User: How does this starting design, a 63-residue minibinder, sit on its target, a transglycosylase domain-containing protein from Staphylococcus aureus?

Target: LFRSNIVPFGRDYNGANISGIASASYSLFGIPPKDLSIAQSAYLIGLLQSPYDYTPYEKDGTLKSDKDLKYSIQRQHYVLKRMLIEDQITEKEYNDALKYDIKSHLLNRKKR

Starting binder: MSEARSRRIEELQRRARAAAARHGLSDLLLRFVLVQIPDAPSPEQQELFLRFVENFGEDAARR

Predicted structure:
Amino acid sequence: LFRSNIVPFGRDYNGANISGIASASYSLFGIPPKDLSIAQSAYLIGLLQSPYDYTPYEKDGTLKSDKDLKYSIQRQHYVLKRMLIEDQITEKEYNDALKYDIKSHLLNRKKR
Amino acid sequence: MSEARSRRIEELQRRARAAAARHGLSDLLLRFVLVQIPDAPSPEQQELFLRFVENFGEDAARR
Repeated sequence: LFRSNIVPFGRDYNGANISGIASASYSLFGIPPKDLSIAQSAYLIGLLQSPYDYTPYEKDGTLKSDKDLKYSIQRQHYVLKRMLIEDQITEKEYNDALKYDIKSHLLNRKKR
Repeated sequence: MSEARSRRIEELQRRARAAAARHGLSDLLLRFVLVQIPDAPSPEQQELFLRFVENFGEDAARR
């Protein structure tokens, strides 16, 4: 993950740089890192591979289409699978996280 | 994995845990961070990992 992309987390829905874990949590979800769900944590960590490629936002701050969001969701699923393999979450937690509606929890320009 | 590689991974884990304590990172998110440490991290990967976790996103912590 860190091997292939060593850039900041990209930009939030207002175009501001995201520079770390706390910044990403507030910018994507509007909550502190301590309150992130398993699915949200996996999504946030999944963006690290290619923040600019996997950002959920278009340049104007609106959310990407469902088709384009599938790329960052695929990364989230990979991260969730790694956590299951490493016994950091249970199979029930893994399956529940796969069903979590991540898109509805992402901040966007129209919901400020 | 060699002892030198194991020591490097353990040091990265130690520093990630210290950063998590300083910034109030949840156990859950810390576990996600620790799982992402490469098995054989290059010196560059080690530096970037530490910048990522130790910086924590100071700008976003502004309210």

Advisor: All structures and outcomes here are computed predictions, with no binding measured. The binder's second helix lays L28, L29, F32, V35 and Q36 along a largely hydrophobic target surface that includes I38, I45, V79 and M83. From its third helix, F52 and F56 pack against the target's I21, as does L25 from a loop. Each round alters the best design so far, the parent.

User: The opening round is A60T, where the alanine has no steady target contact. Should it bind worse than the parent?

Advisor: No, it is predicted to bind about the same, so the parent stays. The threonine grazes the target's S19, while the pose shifts and the binder's L29 loses the target's P33 and L36.

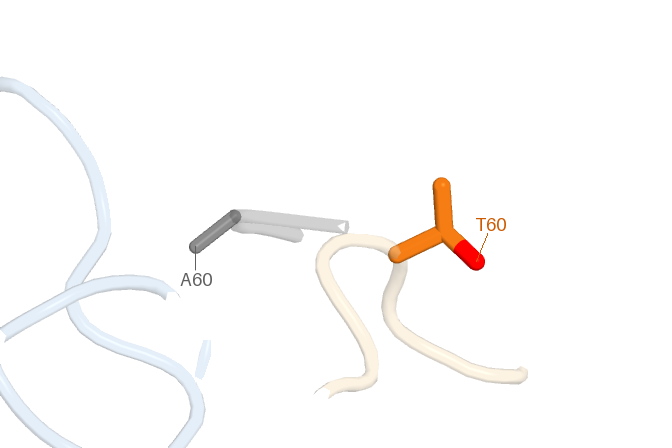
A60T, with the old binder laid onto the new pose and no target residue near enough to draw; close-ups show old side chains gray, new ones orange and target residues blue. Throughout, dashed lines are the polar contacts of just the one model drawn; the text goes by what most predictions agree on, which may be fewer bonds.

User: The binder's L48 also lacks a steady contact. How does binding shift with L48I?

Advisor: Predicted binding holds level, and leucine stays. The pose moves, but isoleucine finds no lasting partner either.

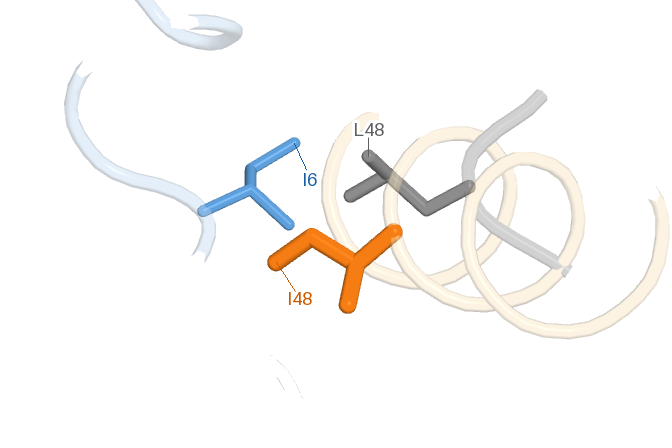
L48I, with the target's I6.

User: The binder's F32 packs against the target's I38, S41, A42, I45, V79 and M83. True or false: F32V binds less well.

Advisor: False; it is predicted to bind better and becomes the parent. Valine keeps only I45 and M83, but the pose shifts. The binder's L28 reaches the target's S41, V33 replaces Q36 against the target's I45, and D59 hydrogen-bonds to the target's S23. The bulky ring may have kept neighboring residues from settling in.

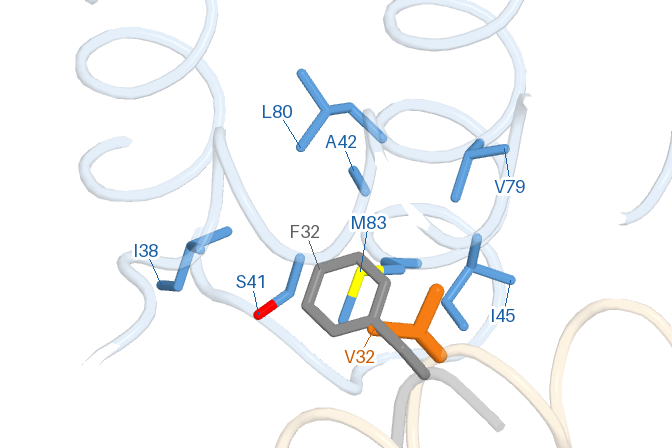
F32V, with the target's I38, S41, A42, I45, V79, L80 and M83.

User: Binder L29 touches the target's P33, L36, S41 and I45, and binder F56 its I21. Should L29I+F56M bind worse?

Advisor: No, the prediction is about even, and neither is kept. Isoleucine retains only S41, while methionine packs against I21 with a backbone hydrogen bond. In the shifted pose, binder R31 gains the target's Q88 and binder F49 its F9, perhaps offsetting the lost packing.

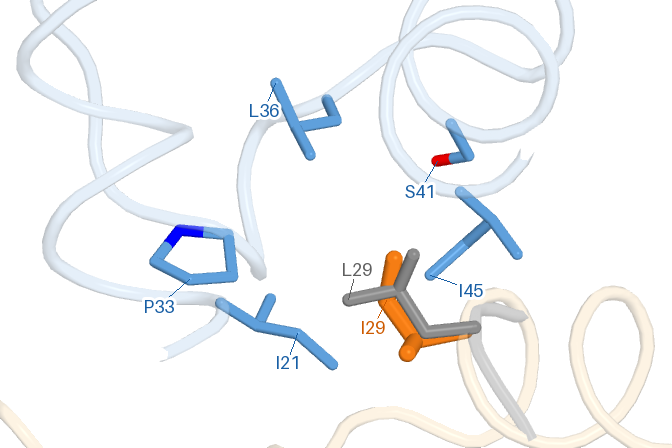
L29I, with the target's I21, P33, L36, S41 and I45.

User: What about F49Y+F56Y? Binder F49 has no steady contact, and F56 rests on the target's I21.

Advisor: Predicted binding rises, and both are carried forward. The pose shifts, with Y49 packing against the target's I45 and L48 and hydrogen-bonding to its R75. Y56 packs against the target's A22 and makes backbone hydrogen bonds with I21 and A22. Tyrosine plausibly suits position 49 by offering a ring to the hydrophobic residues and a hydroxyl to the arginine, though either substitution could be responsible.

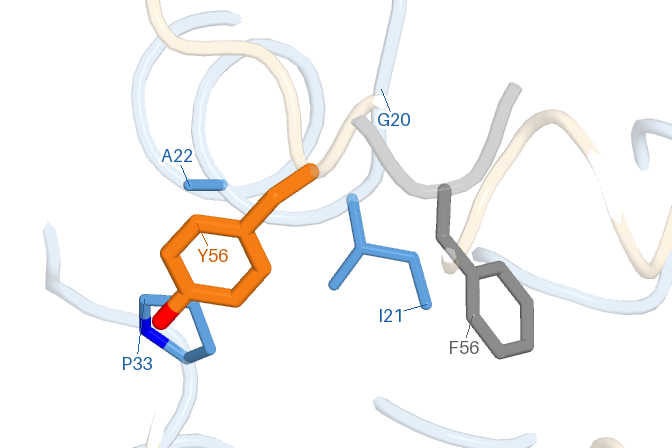
F56Y, with the target's G20, I21, A22 and P33.

User: Binder Q45 hydrogen-bonds to the target's L48 backbone and packs against its Q49. Binder L48 grazes the target's I6 and L48. True or false: Q45I+L48M weakens binding.

Advisor: False; the pair is predicted to bind better and joins the parent. The new isoleucine gives up the hydrogen bond and only brushes the target's Q49, while methionine packs against the target's L48. Its flexible chain may reach that leucine more easily, but the two effects cannot be separated.

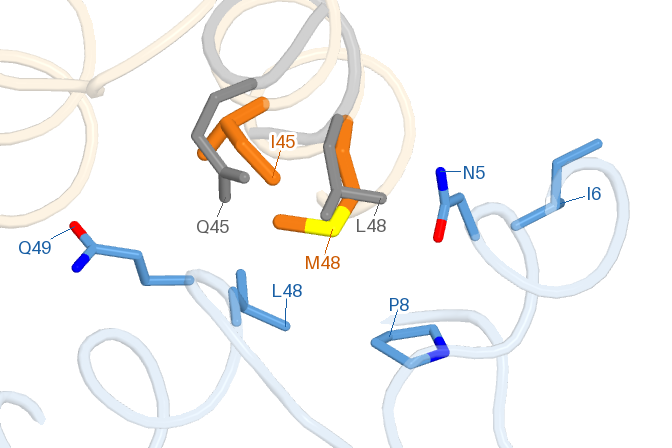
Q45I+L48M, with the target's N5, I6, P8, L48 and Q49.

User: Binder V35 packs against the target's R82, M83 and E86, and Y49 holds the target's I45, L48 and R75. Should V35A+Y49Q bind worse?

Advisor: Yes, far worse in the prediction, so the parent stands. Alanine keeps only the target's M83, and glutamine only its L48. The binder's L25, L28 and L29 also lose contacts. Stripping packing from both helices probably loosens the whole interface.

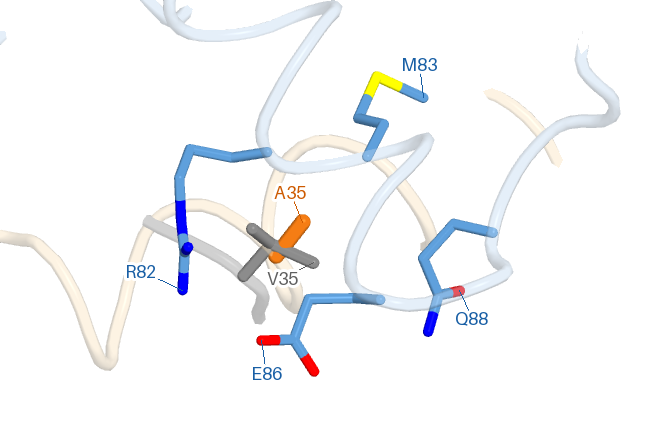
V35A, with the target's R82, M83, E86 and Q88.

User: Does I9V shift binding? I9, in the binder's first helix, makes no steady target contact.

Advisor: No shift is predicted, and it is not kept. Valine stays clear of the target too.

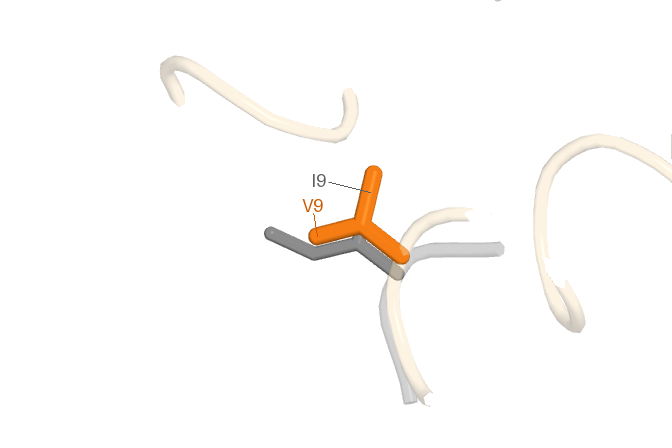
I9V, with no target residue near enough to draw.

User: Binder Y49 still holds the target's I45, L48 and R75, while binder G57 skims its G20, A22 and S23. True or false: Y49P+G57N binds less well.

Advisor: True, by the prediction, so both are dropped. Proline keeps only the target's L48, and asparagine adds just a light touch on its S19. Losing the ring and the R75 hydrogen bond is a likely cost, and proline can distort a helix, though G57N may contribute.

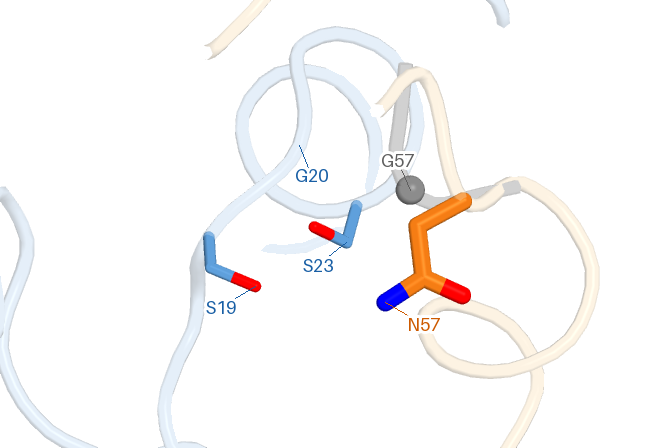
G57N, with the target's S19, G20 and S23.

User: In the binder's loops, L25 packs against the target's I21, and P41 against its Q49. Should L25A+P41F bind worse?

Advisor: Yes, predicted binding is weaker, and the parent remains. Alanine loses I21, phenylalanine finds only Q49, and binder D39 stops packing against the target's Y78. Lost hydrophobic contact or a loop deprived of its rigid proline could explain it.

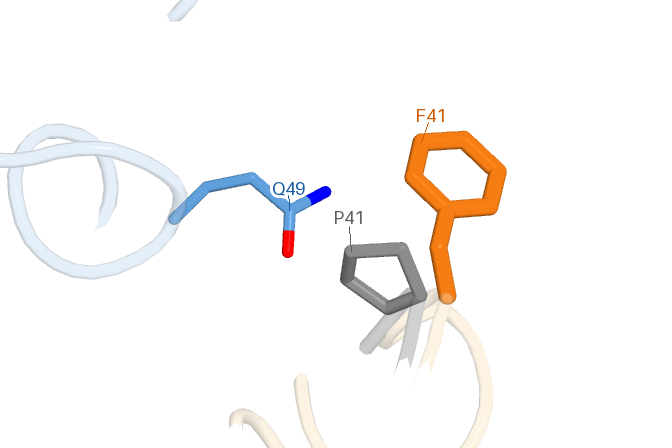
P41F, with the target's Q49.

User: Binder L28 lies against the target's I38 and S41. Which way does L28V move binding?

Advisor: Neither way, as modelled, so leucine stays. Valine loses S41 but keeps I38, suggesting that the hydrophobic contact is the more useful one.

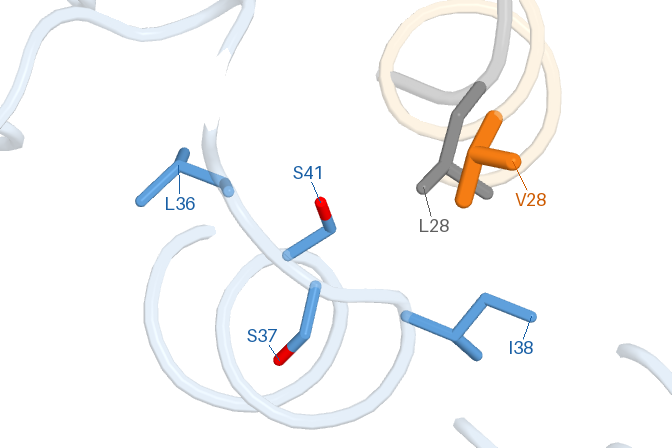
L28V, with the target's L36, S37, I38 and S41.

User: Binder A61 has no steady contact. True or false: A61T weakens binding.

Advisor: False; it is expected to bind just as well, and the parent is unchanged. Threonine only grazes the target's Y26, probably too lightly to matter.

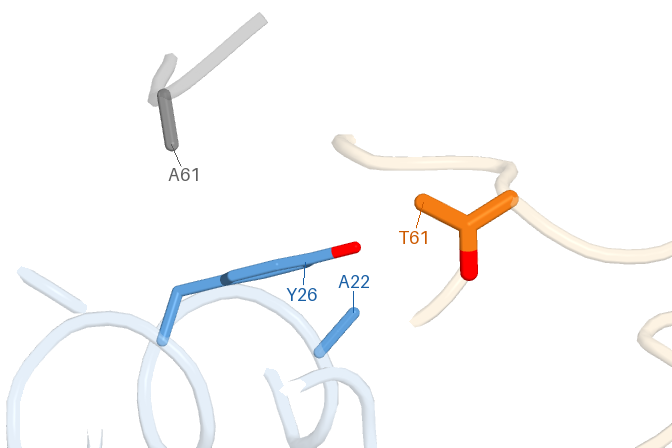
A61T, with the old binder laid onto the new pose, beside the target's A22 and Y26.

User: Binder M1 has no steady contact, and Q36 packs against the target's I45 and V79. Should M1V+Q36E bind worse?

Advisor: Yes, it is predicted to, and neither is kept. V1 stays off the target, while glutamate retains both contacts and adds a salt bridge to the target's R75. Partly burying a charge beside hydrophobic residues may cost more than the bridge returns, although Q36E is not tested alone.

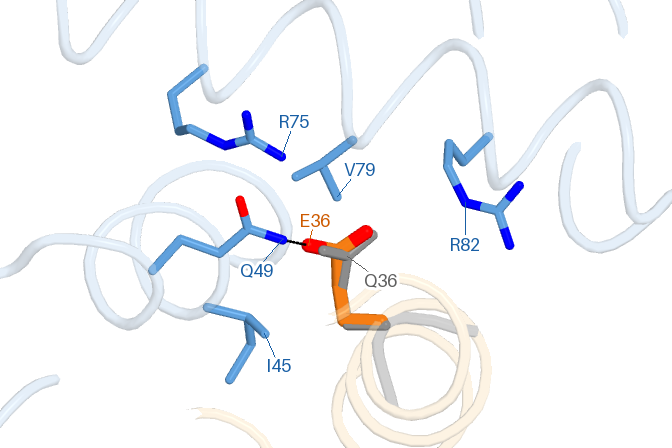
Q36E, with the target's I45, Q49, R75, V79 and R82.

User: How does binding respond to E58R, where the binder's glutamate has no steady contact?

Advisor: Computed binding stays about level, so glutamate remains. Arginine finds no steady partner either.

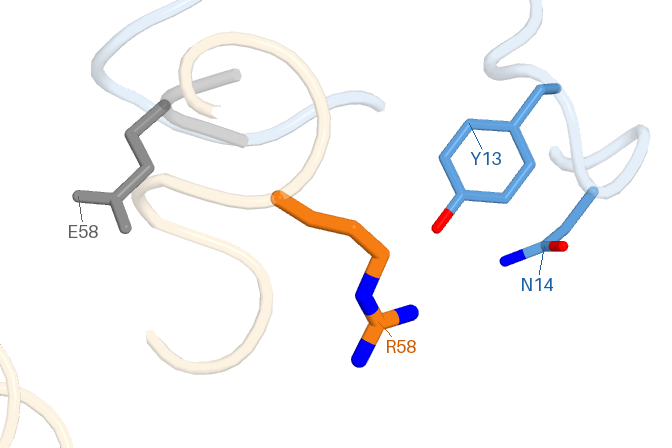
E58R, with the old binder laid onto the new pose, beside the target's Y13 and N14.

User: The binder's I45 brushes the target's Q49. True or false: I45Y binds less well.

Advisor: True, predicted binding falls, and isoleucine stays. The new tyrosine packs against Q49, but the binder's Y49 loses its hydrogen bond to the target's R75. The added ring may nudge Y49 out of place.

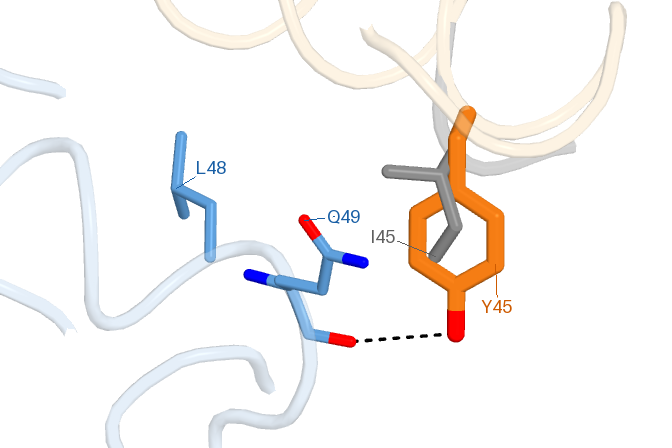
I45Y, with the target's L48 and Q49.

User: R15, in the binder's first helix, has no steady target contact. Should R15E bind worse?

Advisor: No, it is predicted to bind far better and becomes the parent. E15 makes no steady contact itself. Elsewhere, binder V32 gains the target's S41, M48 moves from the target's L48 to its Q49, and Y49 trades packing against that leucine for a hydrogen bond to the target's I45 backbone. These changes do not clearly explain so large a gain; the charge reversal may act indirectly, through the binder's fold or longer-range electrostatics.

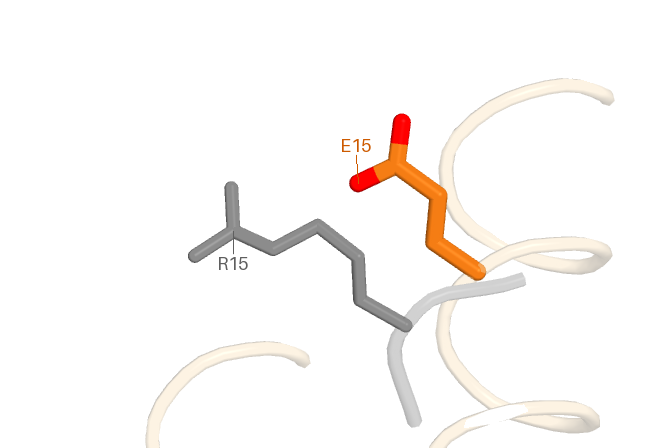
R15E, with no target residue near enough to draw.

User: Which design comes out best, and what does this target want?

Advisor: The best carries R15E+F32V+Q45I+L48M+F49Y+F56Y. It is predicted to bind far better than the start, with a confidently modelled interface.

Final binder: MSEARSRRIEELQREARAAAARHGLSDLLLRVVLVQIPDAPSPEIQEMYLRFVENYGEDAARR

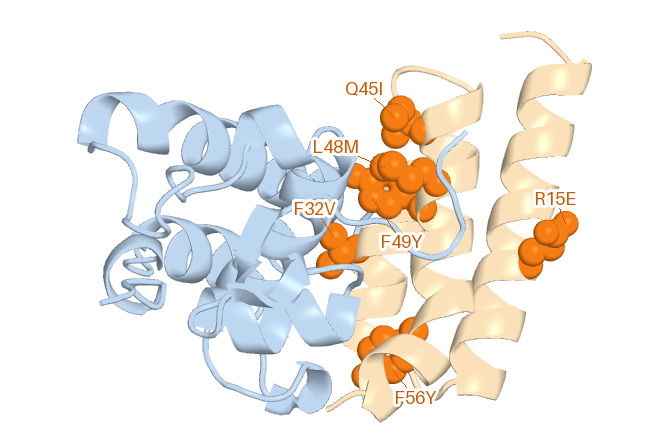
The final complex, with the target pale blue, the binder pale orange and side chains that differ from the start as orange spheres.

The predictions favor aliphatic side chains at binder positions 28, 29, 32, 33 and 35, covering the target's I38, I45 and M83, with valine preferred to phenylalanine at 32. Binder L25, F52 and Y56 gather around the target's I21. Tyrosine at 49 supplies both packing and a hydrogen bond to the target's R75, with isoleucine at 45 and methionine at 48 nearby. Among polar contacts, binder D39 pairs with the target's Y78 and R82, and D59 with its S23 and the adjoining backbone. Away from the interface, glutamate is favored over arginine at 15.

The predictions disfavor tyrosine at binder position 45. Less certainly, since these come in pairs, they argue against replacing Y49, shrinking L25 or V35, putting phenylalanine at 41, or placing a negative charge at 36, even when it forms a salt bridge.